Side chains for a minibinder against a cupin barrel

How does a small protein grip a surface made mostly of β-strands, where backbone groups need hydrogen-bond partners and greasy side chains lie among acidic ones? This is the problem posed by our target, a Cupin 2 conserved barrel domain-containing protein from Pseudomonadaceae.

The target sequence is MDPVEGSSVHGDAFDLQLRPFALGESVMGGVGDLGEEVGAVVEGSFDVFAADECYSLSAGEAIIIPPHEPRRWVCTSAAGLLYRVIVRMGTVQEGVS

The starting minibinder, 83 residues long, is PFPYYNFDFDKEKGTLTLRKKENPEEEITVDAAEAKEKNKGKGYKEDEEEGLAYAASNAGSSFSRAALLFLYTLALVLLALLN

Backbone model:
């Protein structure tokens, strides 16, 4: 079954990541560029830092981070599972108006 | 503040619902089994246009491209995690 826990998928227009985190583990930025991202907390809880703010999400919550916005995810639970979909800026045609 | 969503996976129905927090009446539901059937034997790279078209046909135009892609792909992920 794709994707599986701890894996990523690299497509022509987007990247997908389903990644487990330990308490306090963090990642910064996107993959390659800072494309539009939807980050969804599948398990546990996370903070995401963007636009000089901190957004706290728990399981069942998701947030959209606009393109060009620096971002950092931090797991705030003993264990977390974060799903990220990042749409590449370099190949994106505006699909909505 | 950035757009927030609630998502809920109904294990009994096999459906994933994405709901805007700012306007909860704006929601979209994807049947994970139906999404899997349309994605049968394909990788995510090869399915990106098909997945977006499927999600768009269910949601109308109020959701961003990233949100639609997220909905489709997460439905597949959650179905896989529950197997």
């Amino acid at each position: 079954m794709d994707p599986v826990e701890g894996s990523s998928v690299h497509g022509d227009a987007f990247d997908l990541q389903l990644r487990p985190f330990a308490l306090g583990e963090s990642v910064m930025g996107g993959v390659g560029d800072l494309g539009e991202e939807v980050g969804a907390v599948v398990e546990g809880s996370f903070d995401v830092f963007a636009a000089d703010e901190c957004y706290s999400l728990s399981a069942g919550e998701a947030i959209i981070i606009p393109p060009h916005e620096p971002r950092r995810w931090v797991c705030t639970s003993a264990a977390g599972l974060l799903y990220r979909v990042i749409v590449r800026m370099g190949t994106v045609q505006e699909g909505v108006s | 503040p950035f757009p927030y969503y609630n998502f809920d996976f109904d294990k009994e129905k096999g459906t994933l619902t994405l709901r805007k927090k700012e306007n909860p009446e704006e929601e979209i539901t994807v049947d994970a089994a139906e999404a899997k059937e349309k994605n049968k034997g394909k990788g995510y790279k090869e399915d990106e246009e098909e997945g977006l078209a499927y999600a768009a046909s269910n949601a109308g135009s109020s959701f961003s491209r990233a949100a639609l892609l997220f909905l489709y792909t997460l439905a597949l992920v959650l179905l896989a995690l529950l197997n």

The binder's first strand pairs with the target strand running from G60 to I64. Its second helix lies near target F14, and its third covers the sheet around target V38 and Y83. All structures and outcomes here are computed rather than measured, so real binding may differ. Each variant makes replacements in the working design, the best binder so far, and is compared with it.

What happens with F70Q, in the third helix? The variant is a poorer predicted binder. Phenylalanine rests on target V38, A40, Y83 and V85, whereas the glutamine variant cannot be placed reliably. A polar amide probably suits this greasy patch badly.

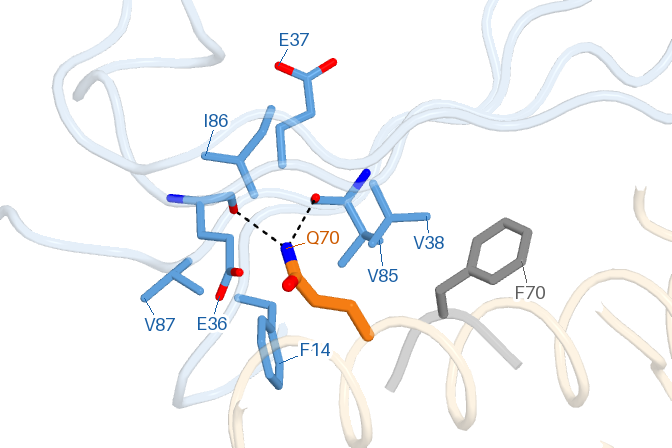
F70Q, with the old side chain gray, the new one orange, and target residues including V38 and V85 blue. The close-ups each come from a single predicted structure, whose polar contacts are dashed; only those that persist from model to model count as bonds in the text.

How does Y5R in the first strand fare with K45H in the second helix? The pair makes a far poorer predicted binder. Y5 hydrogen-bonds through its backbone to target A62 and touches I64, while K45 only grazes target H10, G11 and D12. No trustworthy arrangement emerges afterward, and neither replacement can be blamed alone.

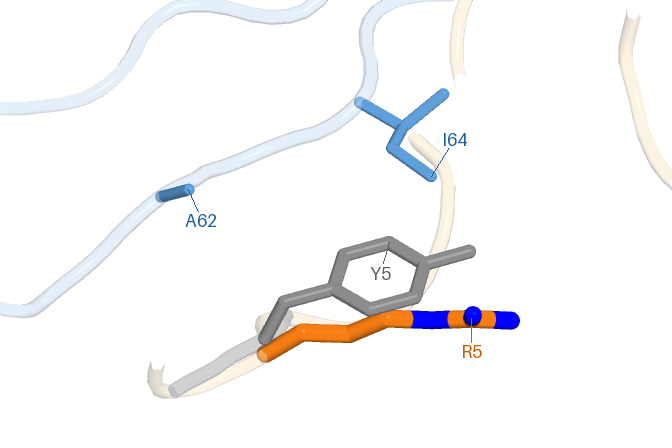
Y5R beside target A62 and I64.

What about Y4F in the first strand with A67Y in the third helix? Predicted binding is about the same. Phenylalanine keeps tyrosine's contacts with target Y55, L57 and I63, suggesting that the hydroxyl is dispensable. Y67, like alanine, merely brushes target V38 and I64.

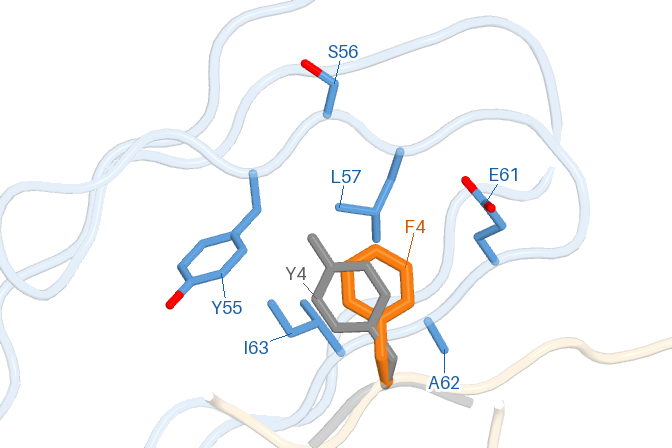
Y4F near target Y55, L57 and I63.

What comes of K36A in the first helix and D47V in the second? This is a better predicted binder and becomes the working design. Neither original residue touches the target steadily, nor does A36, but V47 reaches target M1. Binder Y44 also gains M1, and binder L52 meets target F14. Extra nonpolar contact may help, though the replacements are not tested separately.

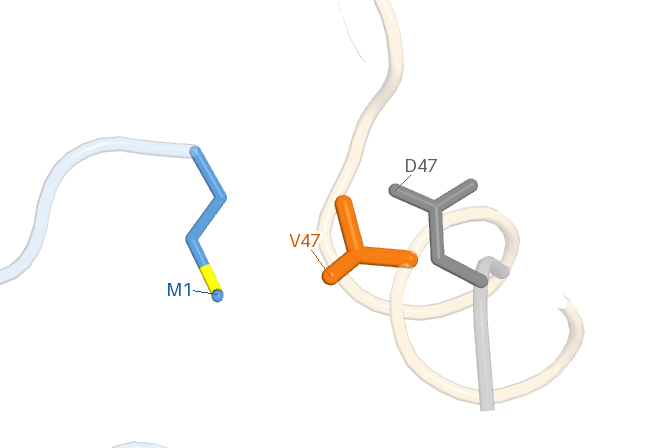
D47V with target M1.

How does the third helix take F70I and L74V together? The result is a far poorer predicted binder. Isoleucine retains target V38, Y83 and V85 but loses A40 and A62, while valine, like leucine, touches Y83. The smaller, β-branched pair may underfill the interface.

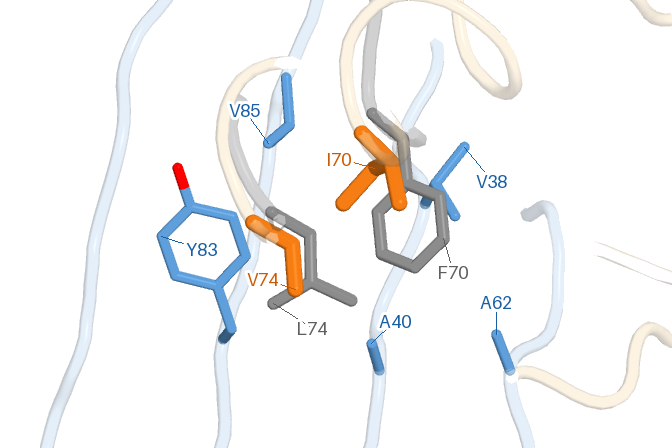
F70I and L74V among target V38, A40, A62, Y83 and V85.

And A67V alone, in the same helix? The prediction hardly moves. Alanine skims target V38, and valine skims V38 and I64. Elsewhere, binder L78 gains target V42 as binder L52 loses target F14.

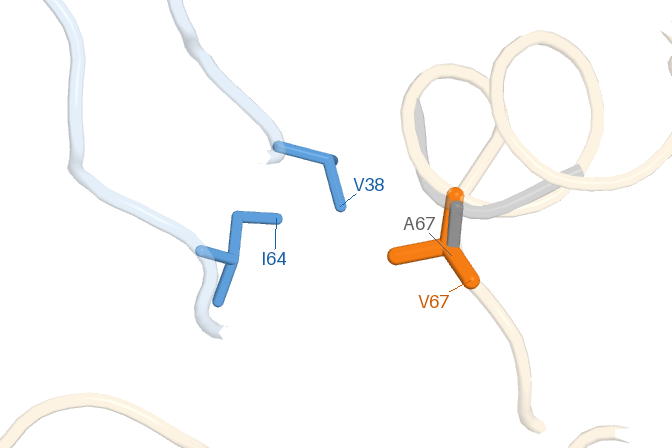
A67V near target V38 and I64.

What if Y5R is paired with L52E, in the second helix? We get a poorer predicted binder. Arginine preserves the backbone bond to target A62 and the contacts with A62 and I64. Leucine lies against target A13 and F14, which glutamate scarcely reaches. A carboxylate may be unwelcome there, but either replacement could contribute.

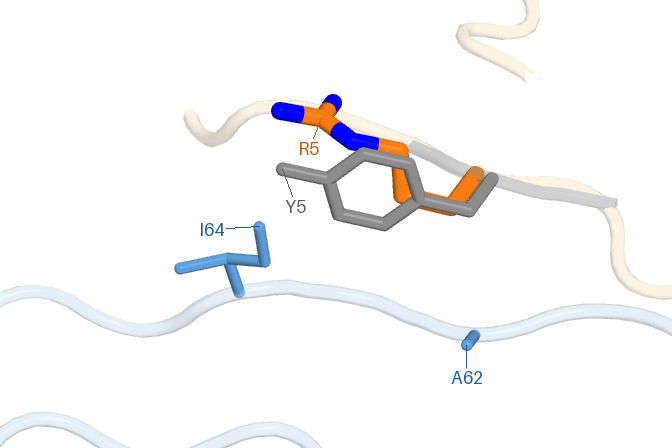
Y5R alongside target A62 and I64.

What do E48P and L52V do in the second helix? They yield a poorer predicted binder. Despite the nearby negative charge of target D12, binder E48 hydrogen-bonds to the backbone of target D12, A13 and F14. Neither new residue holds a steady contact, and the binder shifts. Proline cannot make those bonds and may distort the helix, although its effect is not isolated.

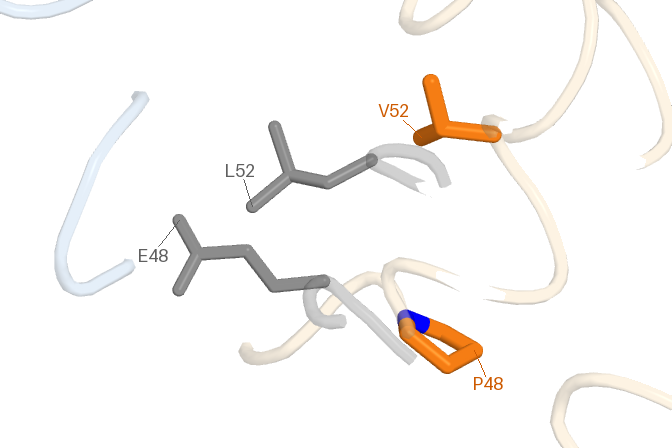
E48P and L52V, with the old binder laid onto the new pose.

How does K21Y, in a binder loop, turn out? It is an equally good predicted binder, more or less. Lysine forms a salt bridge with target E61, and tyrosine finds no lasting partner, so that bridge seems to contribute little.

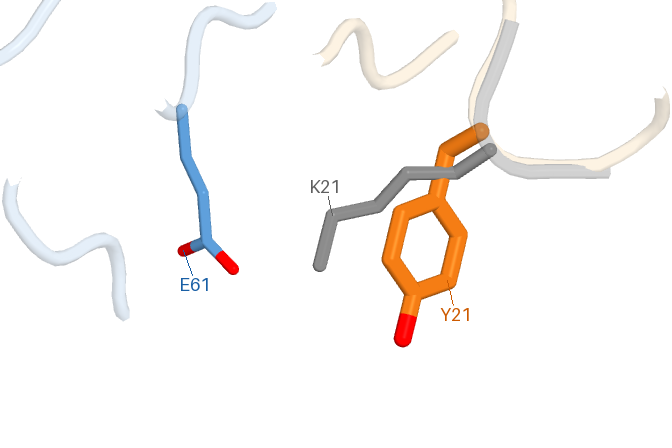
K21Y with target E61.

Where does Y5I with L52A leave us? Predicted binding stays about level. Isoleucine maintains the backbone bond to target A62 and still touches A62 and I64, as strand pairing needs no aromatic ring. Alanine gives up target A13 and F14, suggesting that those leucine contacts can be spared here.

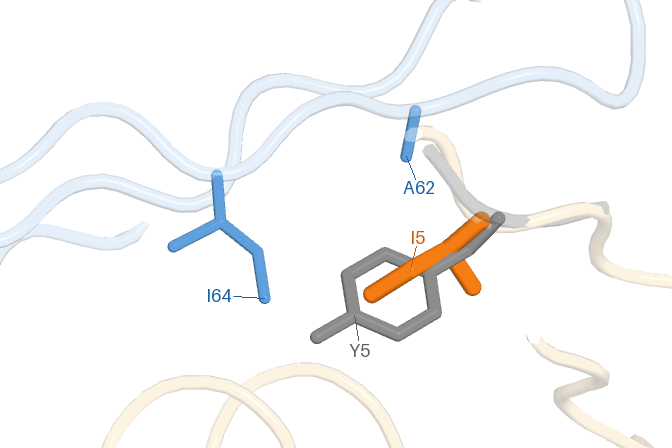
Y5I beside target A62 and I64.

What follows from Y4R in the first strand? A better predicted binder results, and we carry it forward. Tyrosine contacts target Y55, L57 and I63, while arginine keeps only I63, and binder V47 loses target M1. The contacts do not explain the gain, though a positive charge might suit this acidic target.

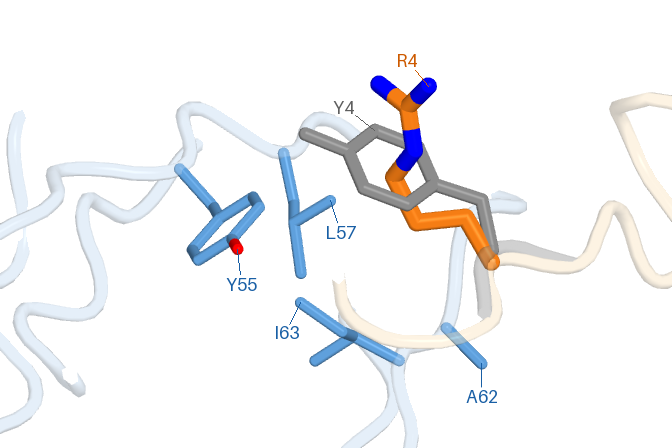
Y4R near target Y55, L57 and I63.

What does A66H do in the third helix? It leaves a comparable predicted binder. Alanine already touches target E36, and histidine adds a hydrogen bond to it and a contact with target V87. The new bond may only repay the cost of taking polar groups out of water.

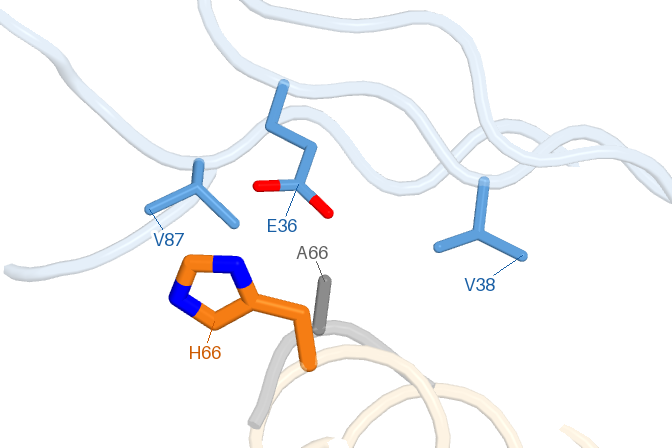
A66H with target E36, V38 and V87.

How about L69I, a turn along that helix? This makes a better predicted binder and the new working design. Both isomers lean on target F14, so their partners offer no explanation. Isoleucine's branching may simply fit the ring more closely.

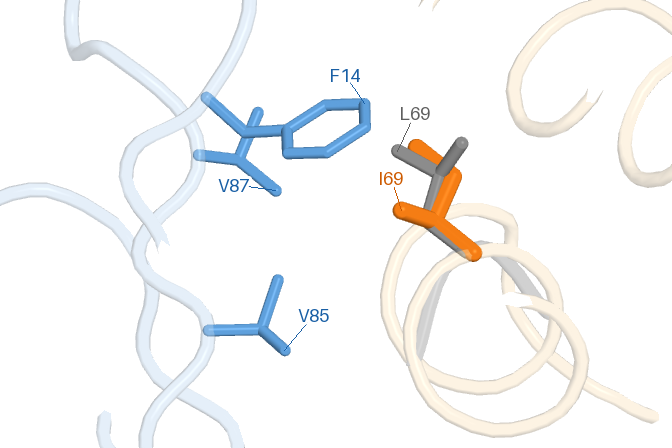
L69I near target F14, V85 and V87.

What happens when the same helix receives A67R and F70W? The variant is a far poorer predicted binder. Arginine settles against target I64, which alanine only grazes, and tryptophan keeps all of phenylalanine's partners. However, binder L52 loses target A13 and binder A66 loses target E36, so the combined bulk may disturb the neighboring fit.

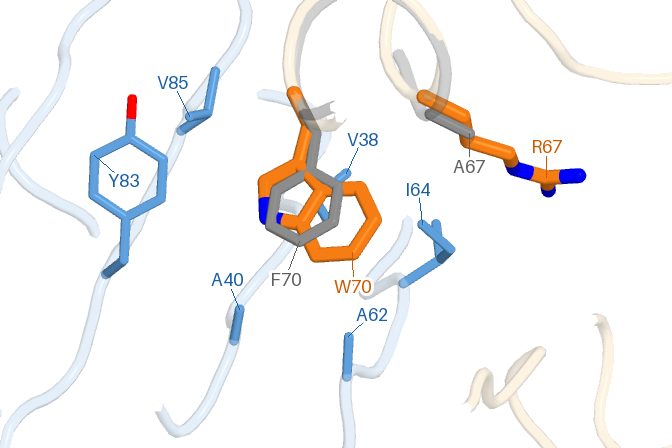
F70W and A67R among target V38, A40, A62, I64, Y83 and V85.

And L74T, farther along the helix? It gives a poorer predicted binder. Threonine still touches target Y83, and binder L78 even gains target V42. A smaller, more polar side chain presumably covers the Y83 ring less well than leucine.

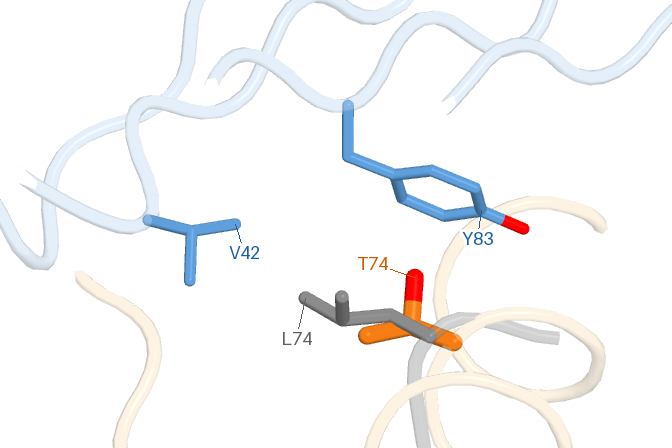
L74T with target V42 and Y83.

How does Y44W fare in the second helix? There is little change in predicted binding. Both rings touch target V9 and L16. Tryptophan trades target G11 and a hydrogen bond to the F14 backbone for contact with target M1 and P3, perhaps an even exchange.

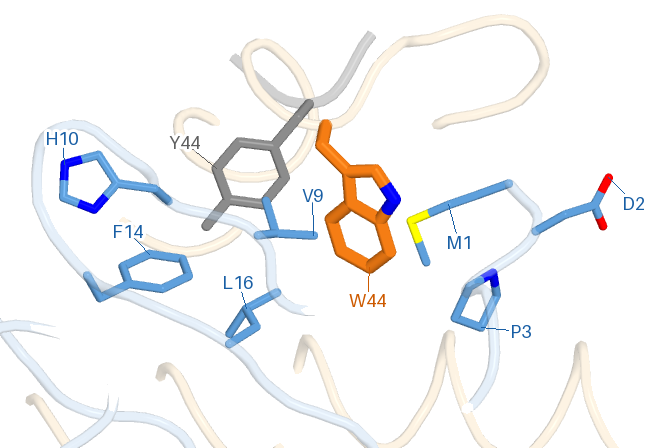
Y44W near target M1, P3, V9, F14 and L16.

What if G51A in the second helix accompanies A67V? Together they give a better predicted binder, and both are kept. Glycine has no steady contact, whereas alanine's methyl group reaches target F14. Position 67 still only brushes target V38 and I64. Since A67V alone changes little in an earlier design, G51A is the likelier cause, perhaps also by steadying the helix.

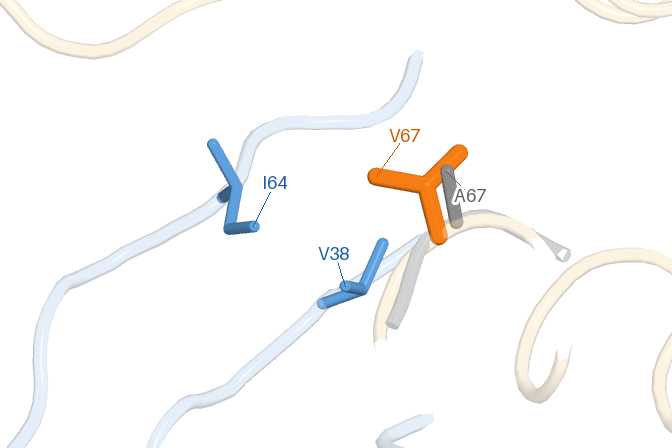
A67V beside target V38 and I64.

What is the effect of A80M, near the end of the third helix? The variant is about as good a predicted binder as the working design. Alanine only skims target D2, and the longer methionine finds no lasting partner, so this position seems to lie at the fringe of the interface.

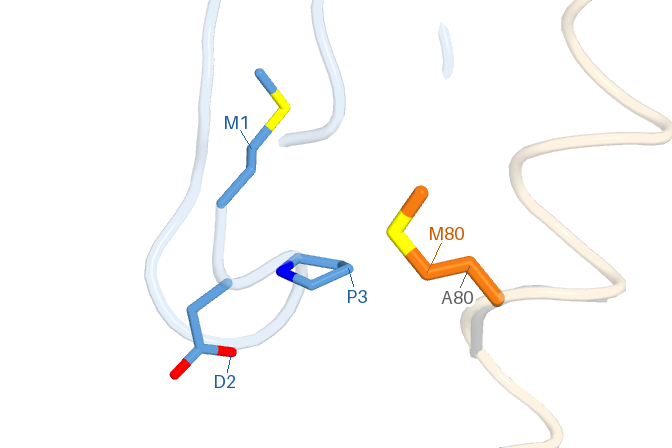
A80M near target M1, D2 and P3.

What comes of combining Y44W and L52E? This is a poorer predicted binder. Tryptophan touches target V9, F14 and L16 but loses H10, G11 and the bond to the F14 backbone, while glutamate loosens contact with target A13 and F14. Earlier designs tolerate Y44W and L52A, so suspicion falls on glutamate's charge, possibly repelled by target D12.

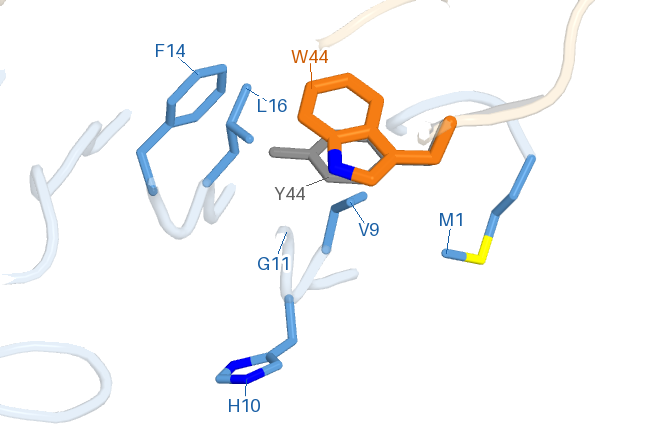
Y44W among target V9, H10, G11, F14 and L16.

The best design overall carries Y4R, K36A, D47V, G51A, A67V and L69I. It is a far better predicted binder than the start, with a confidently modelled interface.

Its sequence is PFPRYNFDFDKEKGTLTLRKKENPEEEITVDAAEAAEKNKGKGYKEVEEEALAYAASNAGSSFSRAVLIFLYTLALVLLALLN

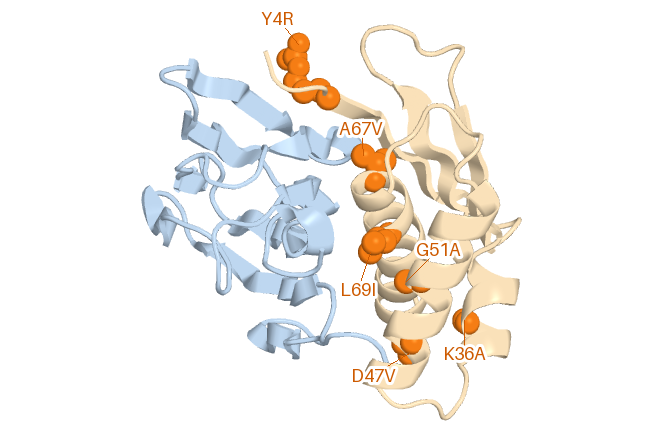
The final complex, with the target pale blue, the binder pale orange, and side chains that differ from the start as orange spheres.

So what does this target want? The predictions favor backbone pairing of binder P3, Y5 and F7 with target I64, A62 and G60, with binder F2 nestled nearby and arginine preferred at position 4. Over the sheet, they favor phenylalanine at binder position 70 and leucine at 74. Around target F14, they favor compact nonpolar side chains, isoleucine at 69 and probably alanine at 51, while binder E48 and an aromatic residue at 44 hold the adjoining loop and strand.

The same predictions argue against polar residues at 70 or 74 and, less certainly because the replacements come in pairs, against resizing F70, proline at 48, glutamate at 52, and Y5R with K45H. Fit at the greasy center appears to matter more than an added hydrogen bond or salt bridge at the rim.